Researcher: The target is microsomal glutathione S-transferase 3, with this sequence: MDVTIPSEYGYVLLVALAGTFVNQWHSLLTSSKRKKAQVPYPICYATDGEITPGTDKYVFNCAQRAHANYVESMPQFYVSMMISGLTHPQIAAGLGATYLVGRIVYAIGYVDPGKVSGKGRLQGSPFIYAAQIGLWGYAGHAVWRMIMG

The starting minibinder is: SRIKERLREAFLAFFEVMFEIIYEASQDDGDIDVDAVEERLDRISLALFLLMFAETEEQAERIIEEFNADIEALRRELREARERRERRERRQ

Backbone model:
């Protein structure tokens, strides 16, 4: 089966570009919390001092963990989205956008000191999971058809 | 087909639980077990993925059994968390 890139693939590329700015936003969030917690480079996670929920070092660790979680998940997100867009560009872009909104909500919830143990991240997790499942489904279908077809 | 119908039912159950997770996670005094919820979400997402590619009724039924167990466990956790929150609110 031959695959032609749909004209609407630009929506997928727009979301992919937005994902790079979301990554930069995570960096800025973590840098801000690092400065407030007075955690010097190259320390990744604060381990000394006041590291209980609500403290500056704890909030910095939450920001750092949210960023790491995003980066760790980027391969499955980008690969599944770019493949899904080959057959269903508008759906792939919509799921991708949902994923990115979920990531922002996840990070904001993670660093919220009013939600102990990073509980606020669950406000974003369902959007992330729903979008990723959808992207895997469309990508798997597209790949299967190309192999069998 | 019956596999497509089961898949649709599974997605509806997942979306219902998803909205309840968001609601309970948004409560200031909620006490959801975050690690347990994320663990269940990981298993549910894998089950939905496998169900999308199930080729036989037998494959689908095995996957659905695990999916339903995880969904019910999530519903239980969310219900219990809500009840604990409501008891605290009554005592205040």

Modeller: Nothing here is measured; all structures and effects on binding are computed predictions.

Researcher: The first trial changes the binder's E to F at position 38, in helix 2. What happens?

Modeller: The modelled interaction gets much weaker. The binder's E38 forms a salt bridge with target R121, hydrogen-bonds to target S125 and rests against target L122. With phenylalanine, the binder cannot be placed reliably. Losing the negative charge beside an arginine is a likely cause, though the ring's bulk may also matter. The starting design remains the reference.

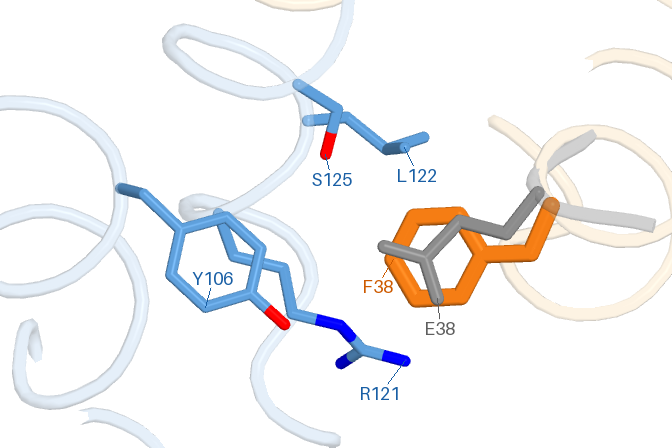
E to F at binder position 38, overlaid on the earlier pose, with the old side chain gray, the new one orange and target Y106, R121, L122 and S125 blue. Throughout, dashed lines are the polar contacts of just the one model drawn; only those that persist from model to model count as bonds in the text.

Researcher: What about A to Y at position 25, in helix 1?

Modeller: The predicted strength hardly changes, so the mutation is not kept. Like alanine, tyrosine lies against target L122 and Q123, and it adds a hydrogen bond to the latter. Elsewhere, binder F15 reaches target A130 and binder M52 reaches target W136, but binder V37 and E38 leave target L122. The gains and losses may cancel.

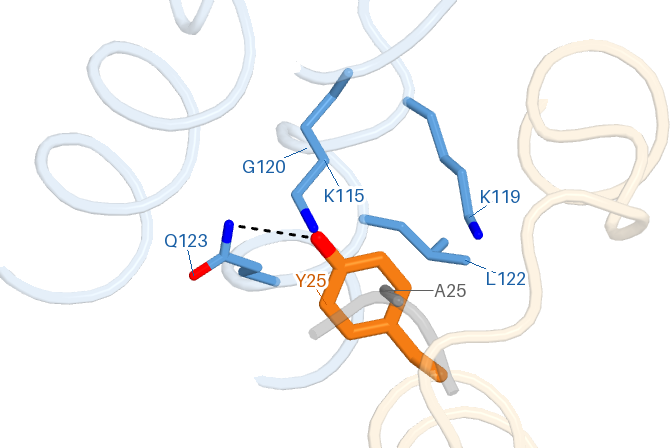
A to Y at binder position 25, with target K119, L122 and Q123.

Researcher: And F to H at position 53, in helix 2?

Modeller: That greatly weakens the modelled interaction, and phenylalanine stays. The binder's F53 covers target G140, where the absence of a side chain lets a ring approach the helix closely. The histidine variant has no dependable placement to inspect, but its smaller, more polar ring plausibly suits that surface less well.

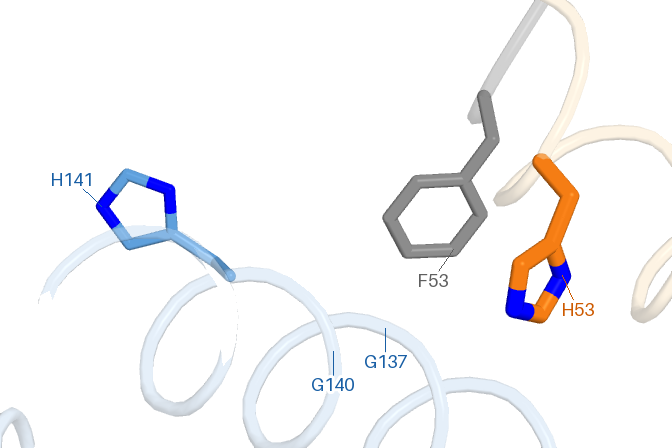
F to H at binder position 53, with target G137, G140 and H141.

Researcher: How does E to Y at position 38 fare?

Modeller: The modelled interaction is far weaker, and the binder's position becomes uncertain. Tyrosine can form hydrogen bonds, but it cannot reproduce glutamate's salt bridge to target R121. Both aromatic replacements suggest that this site prefers an acid to a bulky neutral ring, so the reference keeps E38.

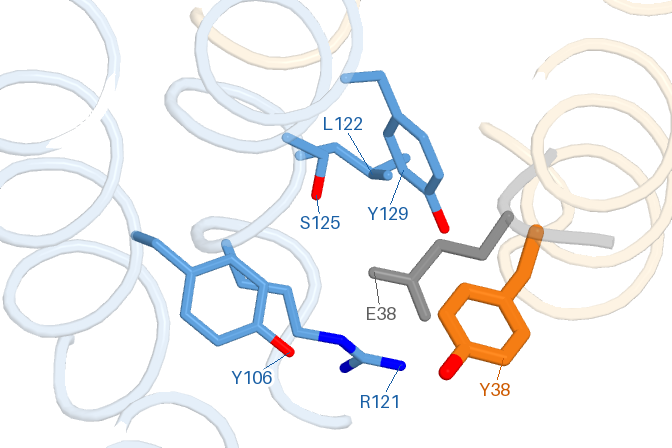
E to Y at binder position 38, overlaid on the earlier pose, with target Y106, R121, L122 and S125.

Researcher: What does L to M at position 41, in helix 2, do?

Modeller: It makes the modelled interaction much stronger, and this variant becomes the reference. Both side chains touch target Y129, but the surrounding contacts shift. Binder F15 gains target Y129 and A130, and binder M18 gains target S125. Meanwhile, binder F14, I21 and I22 lose target A130, P126 and F127, respectively. Methionine's flexible, unbranched chain may let the binder's helices settle more comfortably around the tyrosine.

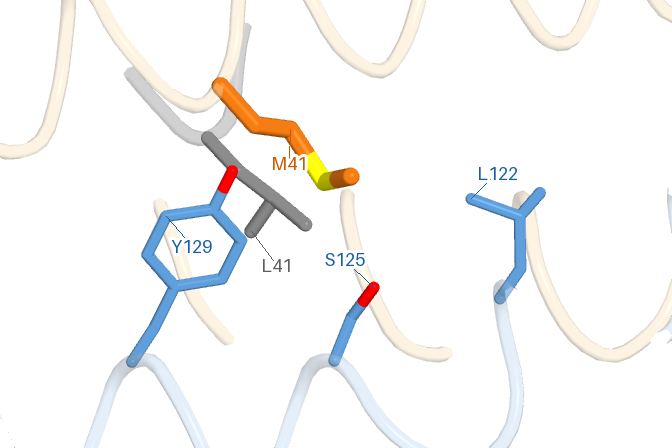
L to M at binder position 41, with target L122, S125 and Y129.

Researcher: With M41 in the binder, what comes of F to V at position 15, in helix 1?

Modeller: A much weaker modelled interaction, so the mutation is dropped. In the reference, binder F15 spans target P126, Y129 and A130, whereas valine makes no lasting contact. Binder M18, F19 and I22 also lose contacts, while binder A25, S26 and V37 gain some. Valine is probably too short to cover this patch, and its branching near the backbone is less suited to a helix.

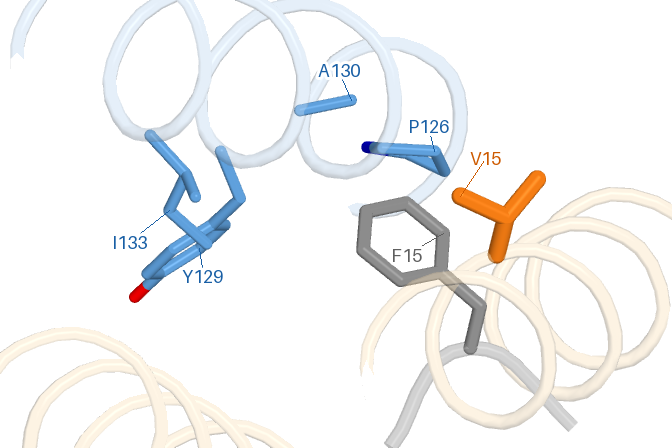
F to V at binder position 15, with target P126, Y129 and A130.

Researcher: What about G to S at position 30, in the loop between those helices?

Modeller: The modelled interaction gets stronger, and S30 joins M41 in the reference. The binder's G30 has a backbone hydrogen bond to target K119. Serine only grazes that lysine, but the backbone of binder Q27 now bonds to it. Since serine is less flexible than glycine, the benefit may come from shaping the loop.

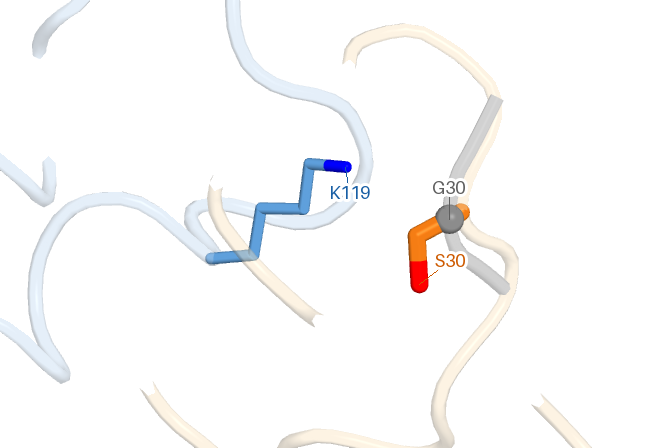
G to S at binder position 30, with target K119.

Researcher: How does F to W at position 49, in helix 2, compare?

Modeller: The predicted interaction weakens, so phenylalanine is retained. Either ring leans on target W136, and tryptophan adds a hydrogen bond to that residue's backbone. These contacts do not explain the decline, although the larger ring may be harder to accommodate.

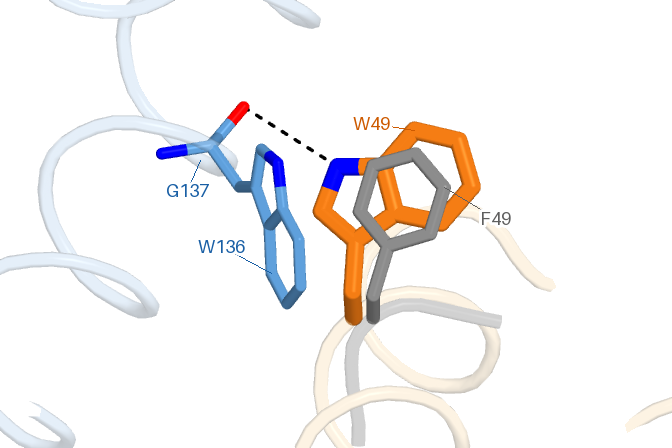
F to W at binder position 49, with target W136 and G137.

Researcher: And M to T at position 41?

Modeller: The modelled interaction becomes much weaker, and methionine stays. Threonine still touches target Y129 and even hydrogen-bonds to it, while binder F14 loses target I133. A short polar side chain apparently cannot replace methionine's long nonpolar one. Together with the leucine result, this suggests that reach and flexibility matter here.

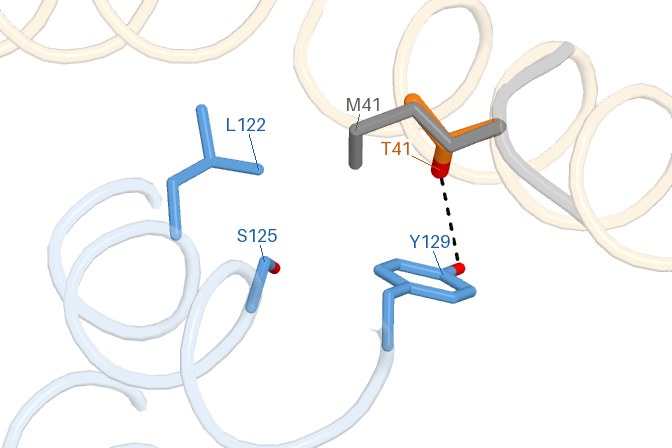
M to T at binder position 41, with target L122, S125 and Y129.

Researcher: What happens with S to N at position 26, at the end of helix 1?

Modeller: Predicted strength stays about level. The binder's S26 has no persistent target contact in this reference, while asparagine reaches target Q123 with a hydrogen bond. Such a bond may do little more than replace bonds to water. The reference keeps serine.

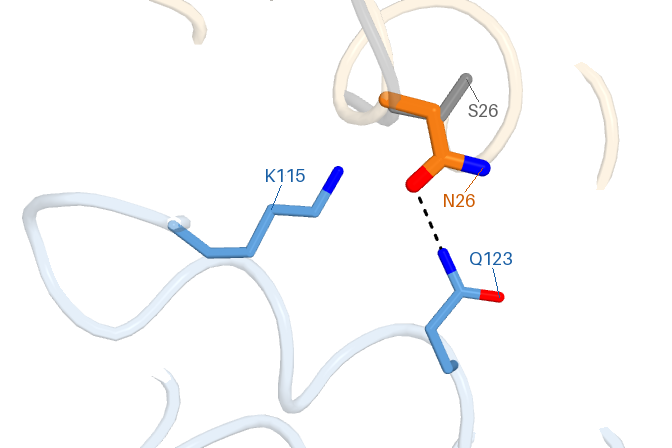
S to N at binder position 26, with target K115 and Q123.

Researcher: What is the effect of F to M at position 11, in helix 1?

Modeller: The modelled interaction is essentially unchanged, and the mutation is not carried forward. Both residues sit against target I133. That aliphatic side chain seems to accept a nonpolar partner with or without a ring.

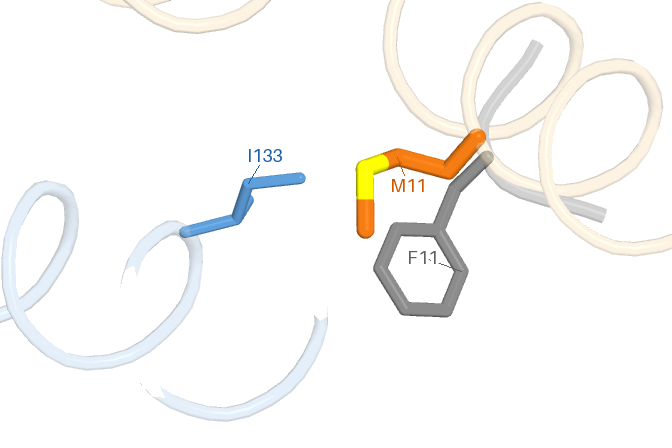
F to M at binder position 11, with target I133.

Researcher: And the trial with F to L at position 49?

Modeller: It leaves the modelled interaction about as strong as before, so the reference stands. Leucine preserves phenylalanine's contact with target W136. Given the tryptophan result, a moderately sized hydrophobic group seems to matter more than aromatic character.

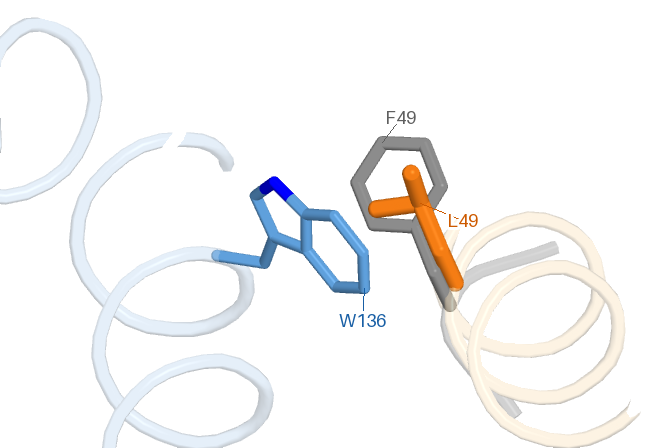
F to L at binder position 49, with target W136.

Researcher: What does A to W at position 25 give?

Modeller: A far weaker modelled interaction, and alanine is kept. The binder's A25 now makes a backbone hydrogen bond to target K119, and with tryptophan no trustworthy bound arrangement emerges. The double ring may crowd this close approach. Tyrosine is tolerated in the starting design, so either ring shape or the changed reference could account for the difference.

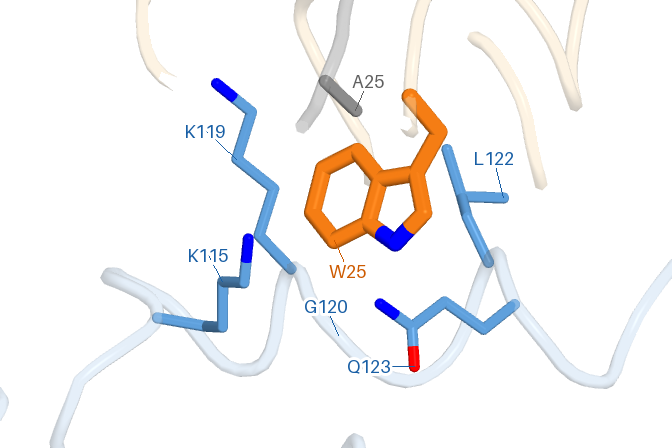
A to W at binder position 25, with target K119, G120, L122 and Q123.

Researcher: How about M to W at position 52, in helix 2?

Modeller: There is no clear change in predicted strength, so methionine remains. The binder's M52 meets target I133 and G137. Tryptophan keeps those contacts, extends to target G134 and H141, and hydrogen-bonds to the histidine, while binder F53 gains target G137. There seems to be room for the ring, but the contacts do not reveal why the wider coverage brings no benefit.

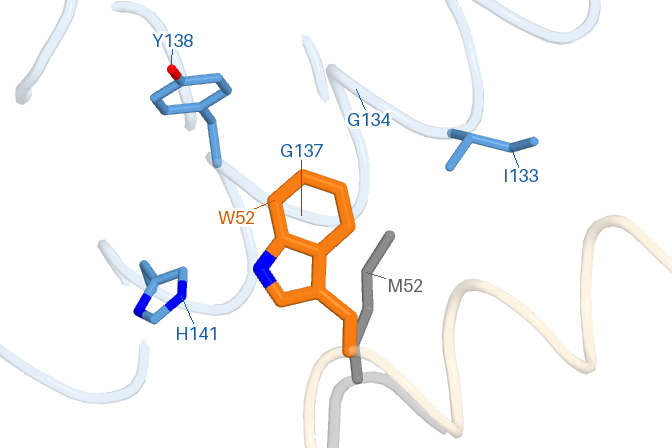
M to W at binder position 52, with target I133, G134, G137 and H141.

Researcher: What follows from F to L at position 19, in helix 1?

Modeller: The modelled interaction weakens sharply, and the mutation is set aside. Binder F19 rests on target P126, which leucine fails to hold. Binder F15 also loses target P126, Y129 and A130, although binder I21, I22 and A25 pick up contacts. Aromatic rings pair well with proline, and this one may also keep its neighbour on the helix in place.

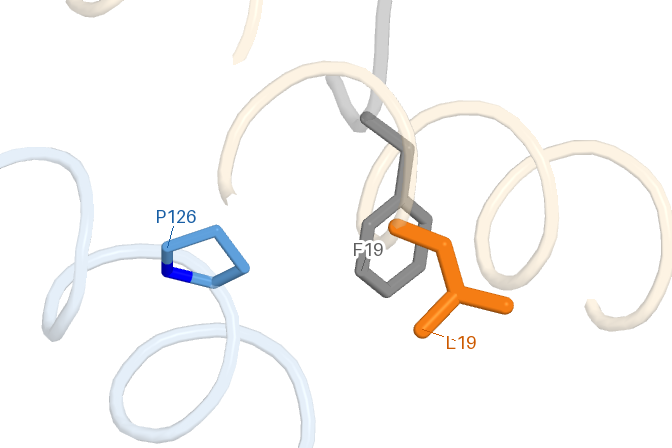
F to L at binder position 19, with target P126.

Researcher: And F to W at position 15?

Modeller: The modelled interaction comes out much weaker, leaving the reference as it is. Where phenylalanine covers target P126, Y129 and A130, tryptophan retains only the alanine. Binder M18 also loses target Y129, while binder V37 gains target L122. With both a smaller and a larger replacement faring poorly, the patch appears to fit phenylalanine's particular shape.

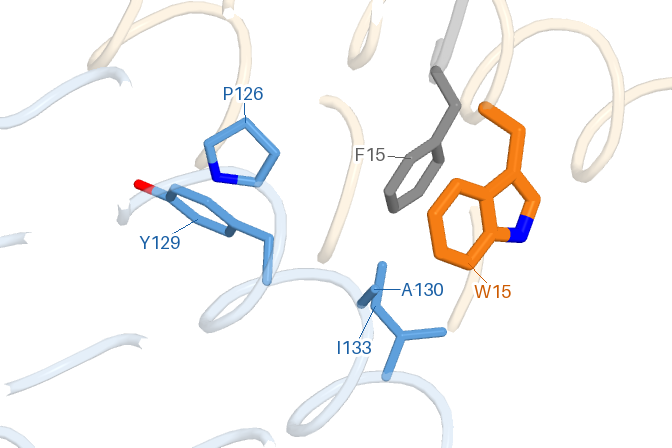
F to W at binder position 15, with target P126, Y129 and A130.

Researcher: Which design is best overall?

Modeller: The one carrying L to M at position 41 and G to S at position 30. Its modelled interaction is much stronger than the starting design's, and its interface is predicted with confidence. Its sequence is: SRIKERLREAFLAFFEVMFEIIYEASQDDSDIDVDAVEERMDRISLALFLLMFAETEEQAERIIEEFNADIEALRRELREARERRERRERRQ

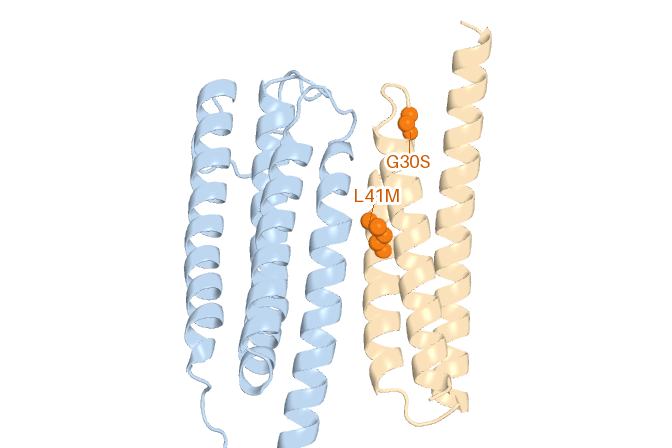
The whole final complex, with the target pale blue, the binder pale orange and the side chains that differ from the start as orange spheres.

Researcher: What does this target want from a binder?

Modeller: The predictions favor well-fitted nonpolar side chains around target P126, Y129 and A130, supplied by phenylalanines at binder positions 15 and 19 and methionine at 41. On one side of that patch, they favor binder E38 paired with target R121, and serine at binder position 30, in a loop whose backbone meets target K119. On the other, they favor binder F53 over target G140 and a medium-sized hydrophobic residue, phenylalanine or leucine, at binder position 49 against target W136.

The binder has some freedom elsewhere: methionine at 11, asparagine at 26 and tryptophan at 52 each make little predicted difference. The changes to avoid are aromatic rings at 38, tryptophan at 15, 25 or 49, smaller aliphatic residues at 15 or 19, threonine at 41 and histidine at 53. An added hydrogen bond is no guarantee of improvement, and the predictions favor preserving the nonpolar fit and the charge pair over simply adding contacts.